# Nanobody variants against a bacterial DUF3892 domain-containing protein

Target, a bacterial DUF3892 domain-containing protein: MTEIEITGIRKDNGNHENPFEAISHYRWVQHGTDNGGISPRLKVVGWLDDGVKAYVERVRPRAYCYVNTSRNGTRFLQTEADATEQNNLLKLPEV

Starting nanobody, numbered sequentially: QVKLEESGGGSVQTGGSLRLTCAASGRTYSIDAMGWFRQAPGKEREFVSGINFDRDSTGYADSVKGRFTISRDNAKNTVDLQMNSLKPEDTAIYYCAAGHLFEPVSRESLYKYWGQGTQVTVSS

Modelled complex:
């Protein structure tokens, strides 16, 4: 089972009604390895569609992500509803 | 949601060459690697060659090194396998496969999507 930690976000310069749509890239690290990178939002969404698990762990316990869709049809990662706000993707460092 | 189609298979004599092409279509934005596997009758499927687009790295099975070359078109979702100096033991069904970047290209578990296969036959 492939798991990645989302450790940062990159925002575009666009005007967005939904702030998660402003994230153009996620920085990630594959759990238990040195493999990592900064990848476009849609690529990371596709990984989750194919069964990759992604989480945020700014604080314990880690919060797993799911793919959500805005009313504009934009697909993005969001941490599960029961997660602490401290593990919200929007709280991650900008890269 | 990704579809792979192989082409270029066929029959050749020992010492001949063939070029296989694999085209990916559909929602290809998550594909980071493509590769070729082969299966001869009565044998297990084995890795032939693979390429990781994100790392610009390639891998080859020892049995094909120096004879086969994998390449891709940067502008397209296609990969080619140039097969030179073919031998009867290269006779097999060749499968294109596509996957992510979380394992080495030689690991079958990297690959989520598979083509139907194309026959390569090398006669004496």
């Amino acid at each position: 089972m492939t798991e990645i930690e989302i450790t940062g976000i990159r925002k575009d310069n666009g005007n967005h009604e939904n702030p998660f749509e402003a994230i153009s890239h996620y920085r990630w690290v594959q759990h238990g390895t040195d493999n990592g990178g900064i990848s476009p939002r849609l690529k990371v969404v596709g990984w989750l569609d194919d069964g990759v698990k992604a989480y945020v762990e700014r604080v314990r316990p880690r919060a797993y992500c799911y793919v959500n869709t805005s009313r504009n049809g934009t697909r993005f990662l969001q941490t599960e509803a029961d997660a602490t706000e401290q593990n919200n993707l929007l709280k991650l460092p900008e890269v | 949601q990704v579809k792979l189609e192989e082409s270029g298979g066929g029959s050749v004599q020992t010492g001949g060459s063939l070029r296989l092409t694999c085209a990916a279509s559909g929602r290809t934005y998550s594909i980071d690697a493509m590769g070729w596997f082969r299966q001869a009758p009565g044998k297990e499927r084995e890795f032939v060659s693979g390429i990781n687009f994100d790392r610009d790295s390639t891998g080859y099975a020892d049995s094909v090194k120096g004879r086969f070359t994998i390449s891709r078109d940067n502008a397209k979702n296609t990969v080619d396998l140039q097969m030179n100096s073919l031998k009867p033991e290269d006779t097999a069904i060749y499968y294109c496969a596509a996957g992510h970047l979380f394992e080495p290209v030689s690991r079958e578990s990297l690959y989520k999507y598979w083509g139907q296969g194309t026959q390569v036959t090398v006669s004496s």

All structures and binding effects described here were computed rather than measured.

## R55K, F102H and K112T

Together, R55K, F102H and K112T scored far below the starting design, which served as the reference. No reliable pose emerged. In the reference, F102 in CDR3 packed against target T2, I4, W28, Q30, W47 and V52, R55 in CDR2 hydrogen-bonded to target N35 and G36, and K112 grazed target D50. Histidine may have been too polar for the largely hydrophobic site, but its effect was not isolated.

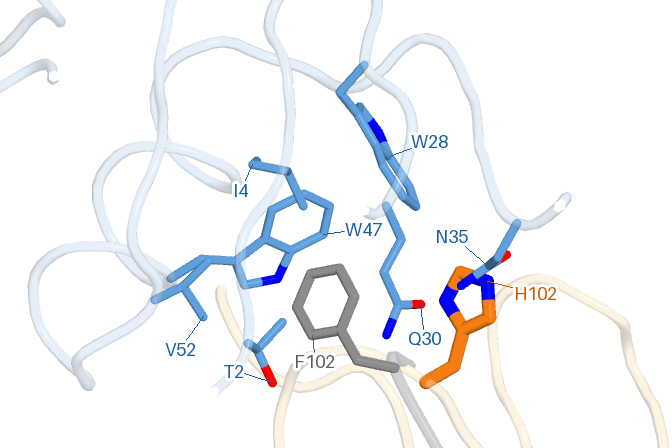
F102H overlaid on the reference pose near target W28 and W47, with the old side chain gray, the new one orange and target residues blue. Dashes in these pictures mark polar contacts in a single prediction; a bond that most other predictions lack is treated as absent in the text.

## D32E, F102N and Y113I

Combining D32E, F102N and Y113I gave a large predicted loss and an uncertain pose. D32 in CDR1 had formed a salt bridge with target K43 and a hydrogen bond with target W47, while Y113 in CDR3 had bonded to target D50. Glutamate kept the charge but lengthened its reach, and the other mutations removed aromatic rings. Any could have contributed.

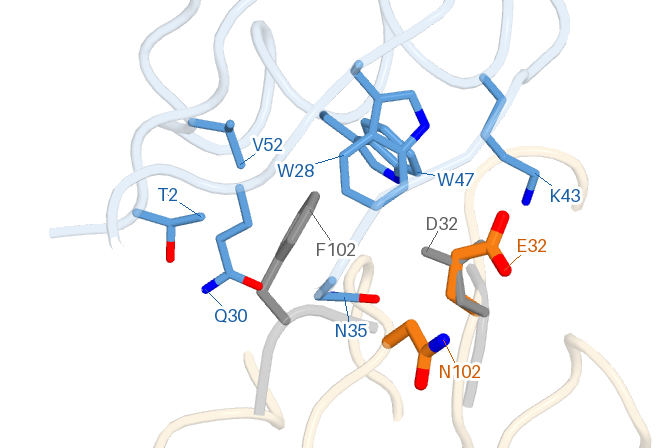
F102N and D32E overlaid on the reference pose near target W28, K43 and W47.

## F102V

F102V alone scored far below the reference. Valine made no stable target contact. Binder L101 picked up target I4 and V52, but binder D32 lost its bonds to target K43 and W47. Hydrophobicity was apparently insufficient without the ring's reach.

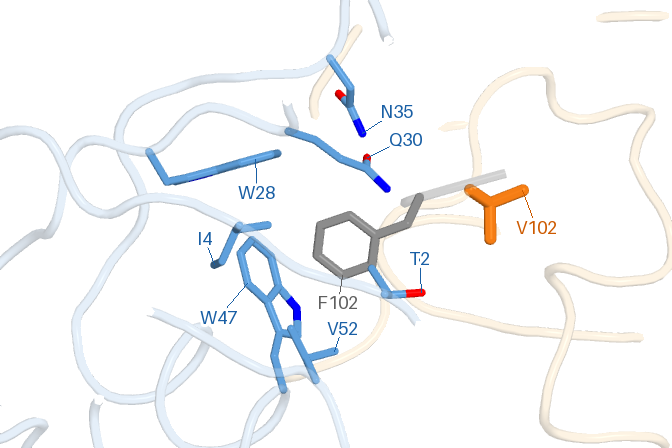
F102V beside target I4, W28, W47 and V52.

## L101T

The CDR3 mutation L101T was expected to hurt binding. Threonine still packed on target W28 and W47, but the backbone hydrogen bond to target N35 disappeared, as did that from binder R55 to target G36. A polar, β-branched residue may have fitted poorly against the tryptophans.

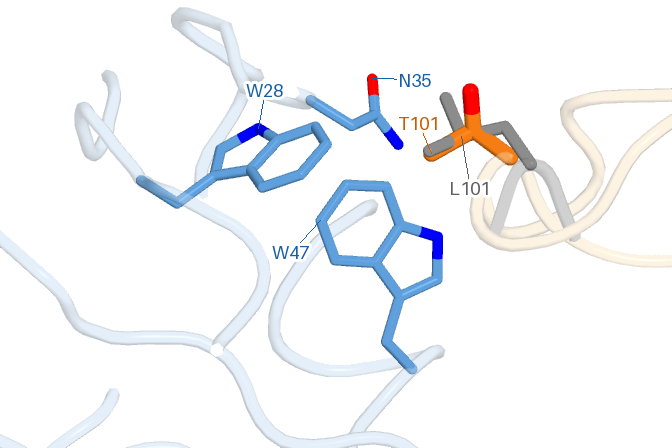
L101T with target W28, N35 and W47.

## S30H, L101A and K112Y

S30H, L101A and K112Y produced a predicted gain, and this variant became the reference. In CDR1, H30 kept serine's contact with target G46 and backbone bond to W47, adding packing on K43 and W47 and a hydrogen bond to D50, all on the target helix. A101 preserved leucine's contacts. Y112 bonded to target T2 and packed on D50 and V52.

Binder E103 gained a backbone bond to target Q30 as F102 lost its own, and the bonds from binder Y29 and R55 to target K43 and N35, respectively, lapsed. No single mutation could be credited.

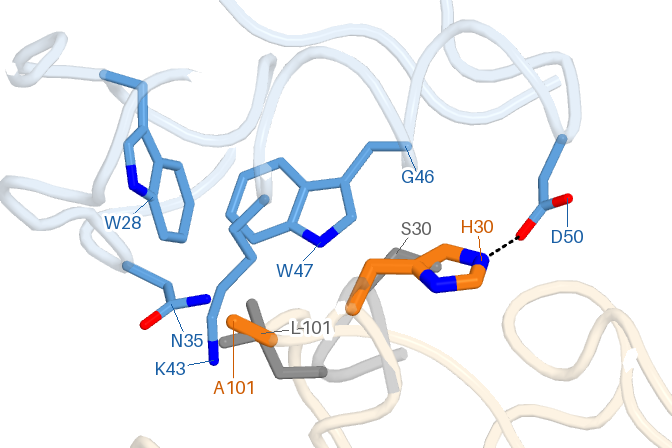
S30H and L101A with target W28, K43, W47 and D50.

## H100F

A large predicted loss followed H100F in CDR3, and the binder could not be placed reliably. Histidine had packed on target W47 and D50 and hydrogen-bonded to D50. Phenylalanine offers a ring but no donor, which probably left the carboxylate facing a nonpolar group.

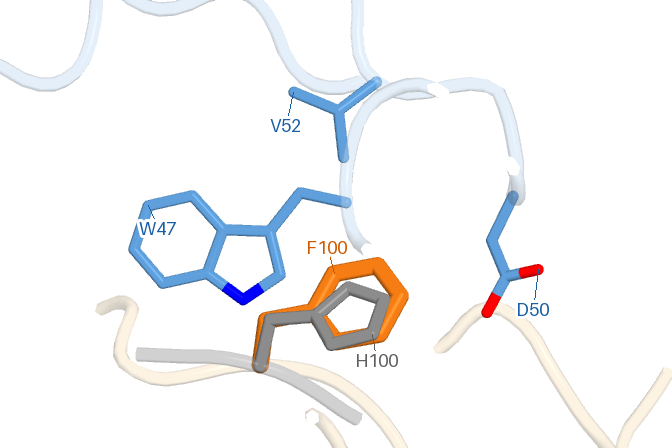
H100F near target W47, D50 and V52.

## Y29M, H30Q and L110Q

The variant carrying Y29M, H30Q and L110Q fell far below the reference. M29 retained target L42 but lost K43. Glutamine at binder position 30 kept the bond to target D50 but lost K43 and W47. In CDR3, Q110 gave up leucine's packing on target T2, and unchanged A101 also lost its contacts, suggesting a broadly loosened interface.

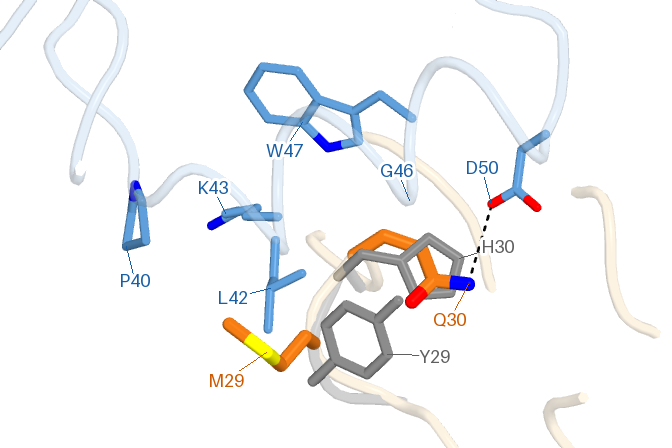
H30Q and Y29M beside target L42, K43, W47 and D50.

## D32F

D32F was expected to hurt binding severely and yielded no dependable pose. Phenylalanine could replace neither the salt bridge to target K43 nor the hydrogen bond to target W47, and its bulk may have crowded the helix.

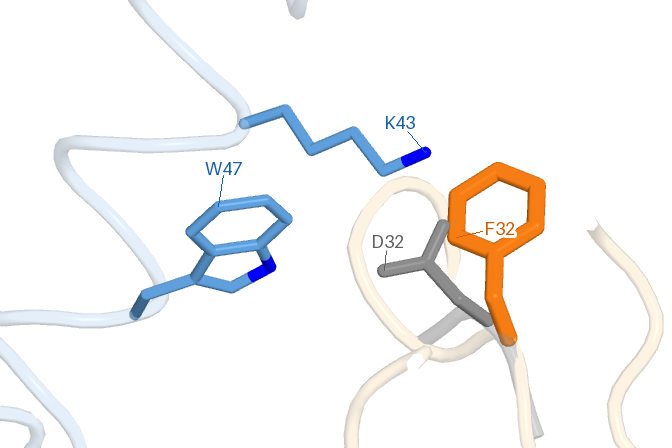
D32F next to target K43 and W47.

## F102L

With F102L, the design scored far below the reference and its pose was unresolved. Leucine is hydrophobic and longer than valine, yet it also failed to substitute. The site around target W28 and W47 seemed to need a broad, flat ring.

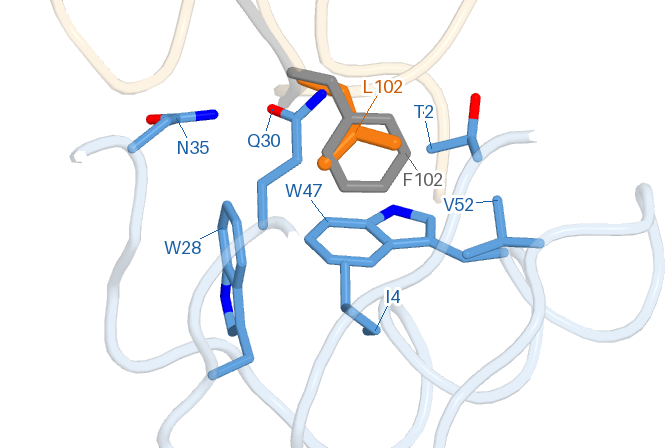
F102L among target I4, W28, W47 and V52.

## R27N, F102R and Y112I

R27N, F102R and Y112I brought a large predicted loss, with no trustworthy pose. R27N removed a CDR1 charge near target R75, which might have eased repulsion. However, F102R introduced a charge at the hydrophobic site, and Y112I removed the side chain that had bonded to target T2. Earlier results made position 102 the likeliest cause.

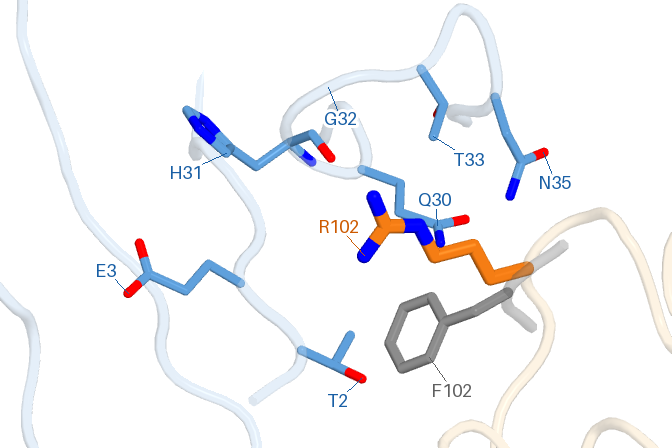
F102R overlaid on the reference pose near target T2, E3, Q30 and N35.

## Y113T

Y113T scored below the reference. Tyrosine had packed on and hydrogen-bonded to target D50, whereas threonine made no lasting contact, and binder Y112 lost target T2 and V52. Threonine also carries a hydroxyl, but was probably too short to deliver it.

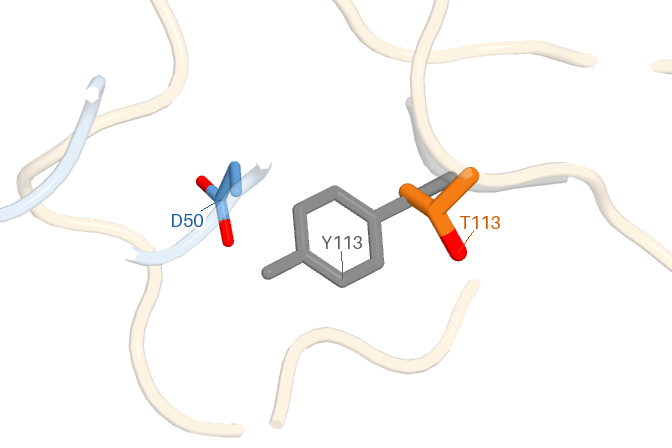
Y113T with target D50.

## Y29S, D32T and Y112Q

The combination of Y29S, D32T and Y112Q was expected to hurt greatly, and no convincing pose was found. It removed the ring lying on target L42 and K43, the charge paired with K43, and the ring on target D50 and V52. Losing the salt bridge was a plausible cause, though not an isolated one.

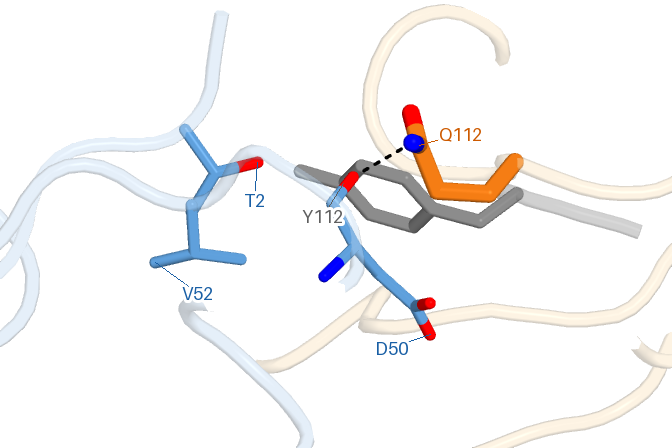
Y112Q near target T2, D50 and V52.

## Y29F, F102L and E103A

Y29F, F102L and E103A together scored far below the reference, leaving the pose uncertain. Y29F only removed a hydroxyl, and E103A trimmed a CDR3 residue packed on target N35. F102L had caused a large predicted loss alone, so little could be learned about its companions.

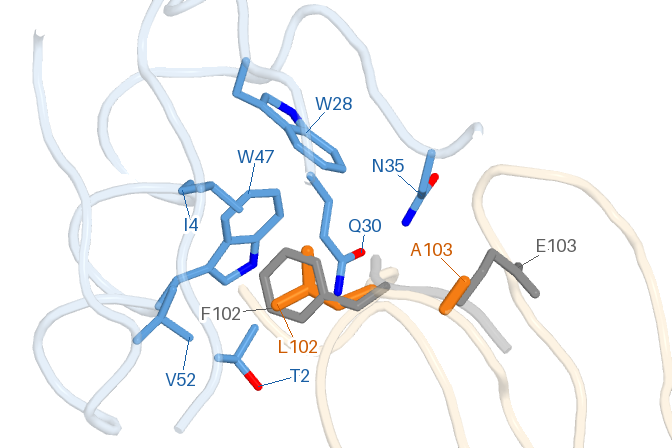
F102L and E103A with target W28, Q30, N35 and W47.

## A101L, E103D and R107L

A101L, E103D and R107L led to a large predicted loss. The restored leucine made the same contacts as alanine, and D103 kept glutamate's packing on target N35 and backbone bond to target Q30. In CDR3, L107 lost only a marginal contact with that glutamine. These contacts did not explain the decline.

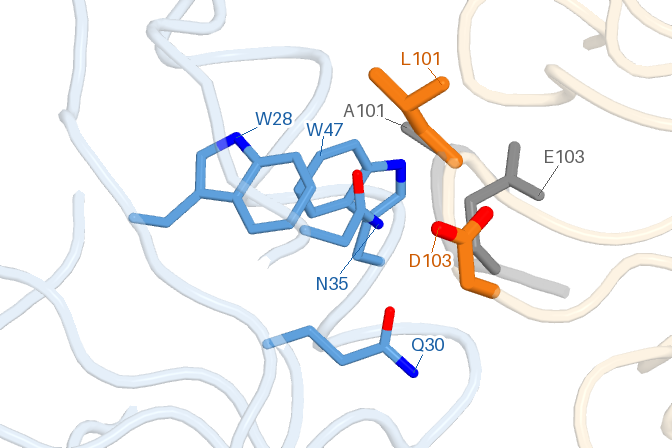
A101L and E103D with target W28, Q30, N35 and W47.

## F102Q

On its own, F102Q scored far below the reference and gave no credible pose. A flexible polar amide was presumably a poor partner for target I4, W28, W47 and V52.

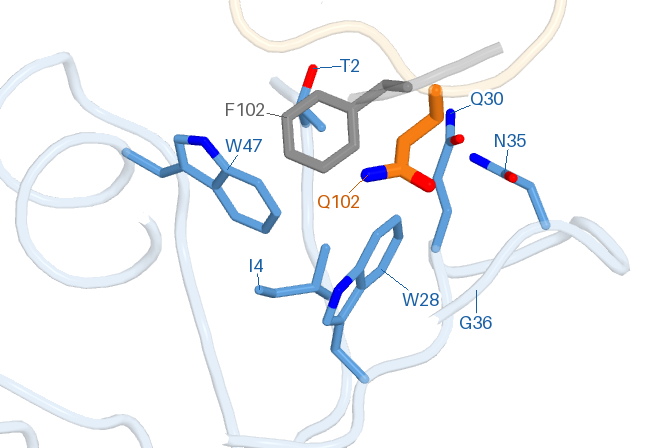
F102Q overlaid on the reference pose near target I4, W28 and W47.

## H30Y

A predicted loss accompanied H30Y. Tyrosine still packed on target K43 and G46, but lost all contact with W47 and the hydrogen bond to D50. The larger ring probably could not sit against the helix as histidine had.

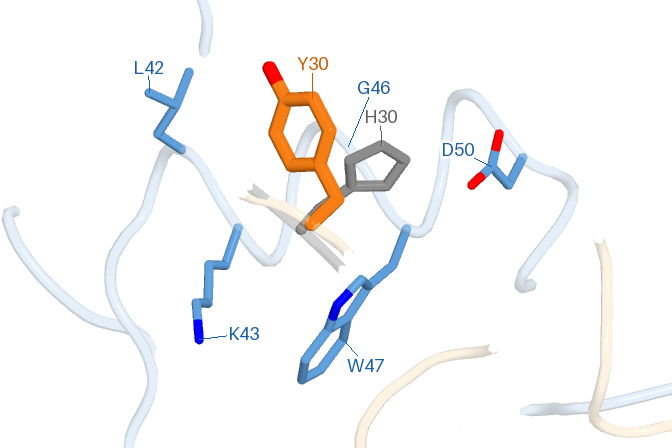
H30Y beside target K43, G46, W47 and D50.

## H30L, R55Y and E103Y

H30L, R55Y and E103Y were jointly expected to hurt substantially, and the pose was unreliable. Leucine could not bond to target D50. Tyrosines replaced the arginine bonded to the target G36 backbone and the glutamate beside target N35, possibly crowding that region. The effects could not be separated.

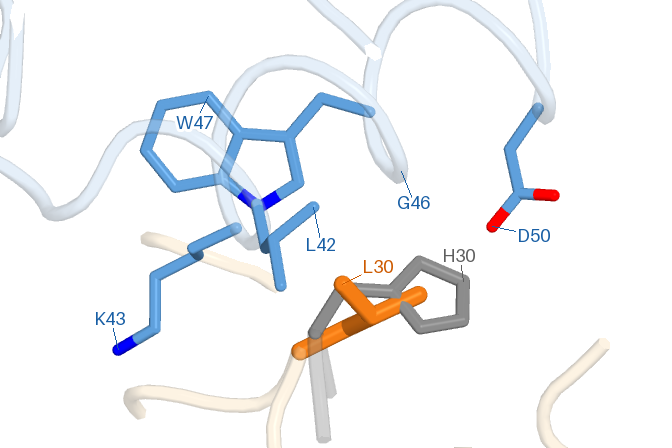
H30L near target K43, G46, W47 and D50.

## Y112N

Y112N scored above the reference and was carried forward. Asparagine only brushed target D50, giving up tyrosine's bond to target T2 and its packing on D50 and V52, while binder D32 gained packing on target K43. The contacts did not readily explain the gain, but indicated that tyrosine was dispensable here.

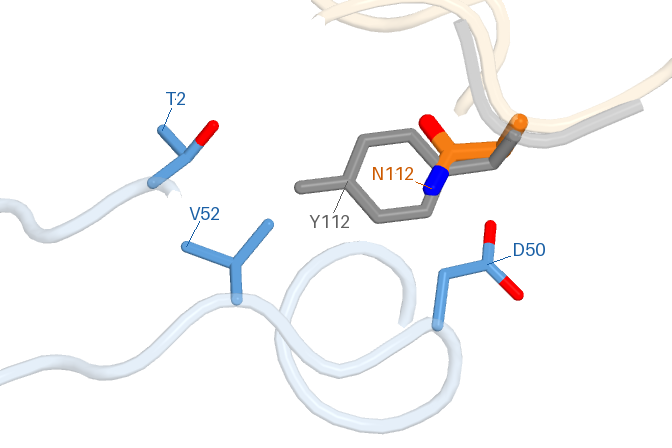
Y112N with target T2, D50 and V52.

## D32Y

D32Y caused a large predicted loss against the new reference, with no well-defined pose. Tyrosine can hydrogen-bond, but lacks the charge that paired with target K43. As with D32F, lost charge, added bulk or both were probably responsible.

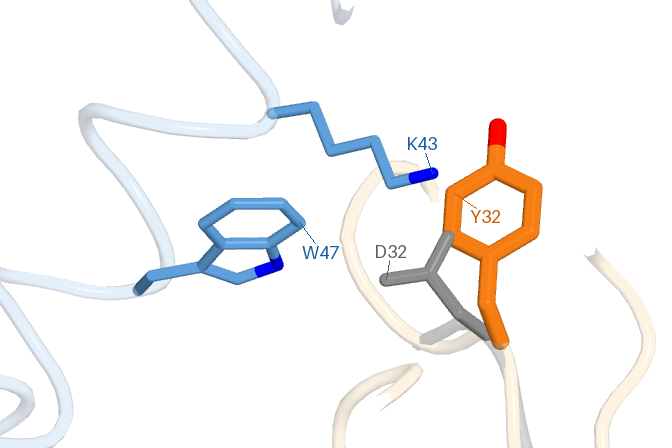
D32Y next to target K43 and W47.

## Final design

The best design overall carried S30H, L101A and K112N relative to the start. It scored above the starting nanobody, and its interface was predicted with confidence.

Final sequence: QVKLEESGGGSVQTGGSLRLTCAASGRTYHIDAMGWFRQAPGKEREFVSGINFDRDSTGYADSVKGRFTISRDNAKNTVDLQMNSLKPEDTAIYYCAAGHAFEPVSRESLYNYWGQGTQVTVSS

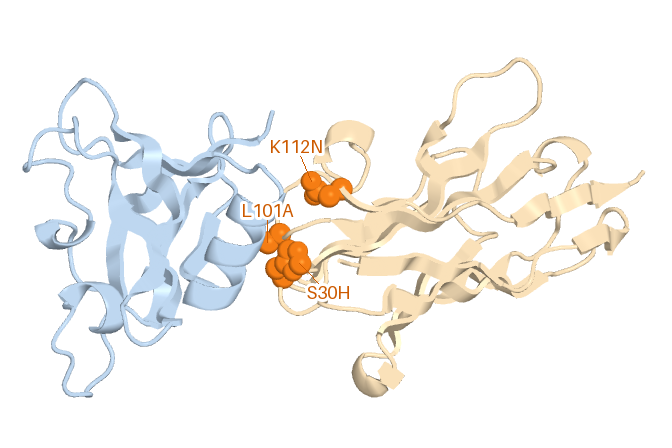
The final complex, with the target pale blue, the binder pale orange and side chains that differ from the start as orange spheres.

## What the predictions favored

The predictions favored phenylalanine at binder position 102, spanning the target's strand residues T2, I4, W28 and Q30 together with W47 and V52. Every variant that replaced it scored far lower, whether the substitute was aliphatic, polar or charged.

Along the target helix, they favored a short acidic residue, D32, against target K43 and W47, and hydrogen-bonding rings, H30, H100 and Y113, around target D50. Aromatics at binder position 32, phenylalanine at 100, tyrosine at 30 and threonine at 113 were each expected to hurt.

At binder position 101, alanine and leucine both packed on the target tryptophans and kept the backbone bond to N35, whereas threonine was disfavored. At 112, asparagine was preferred to tyrosine despite touching less of the target. Binder Y29, R55, E103 and L110 completed the interface, but were changed only in combinations, so their individual requirements remained uncertain.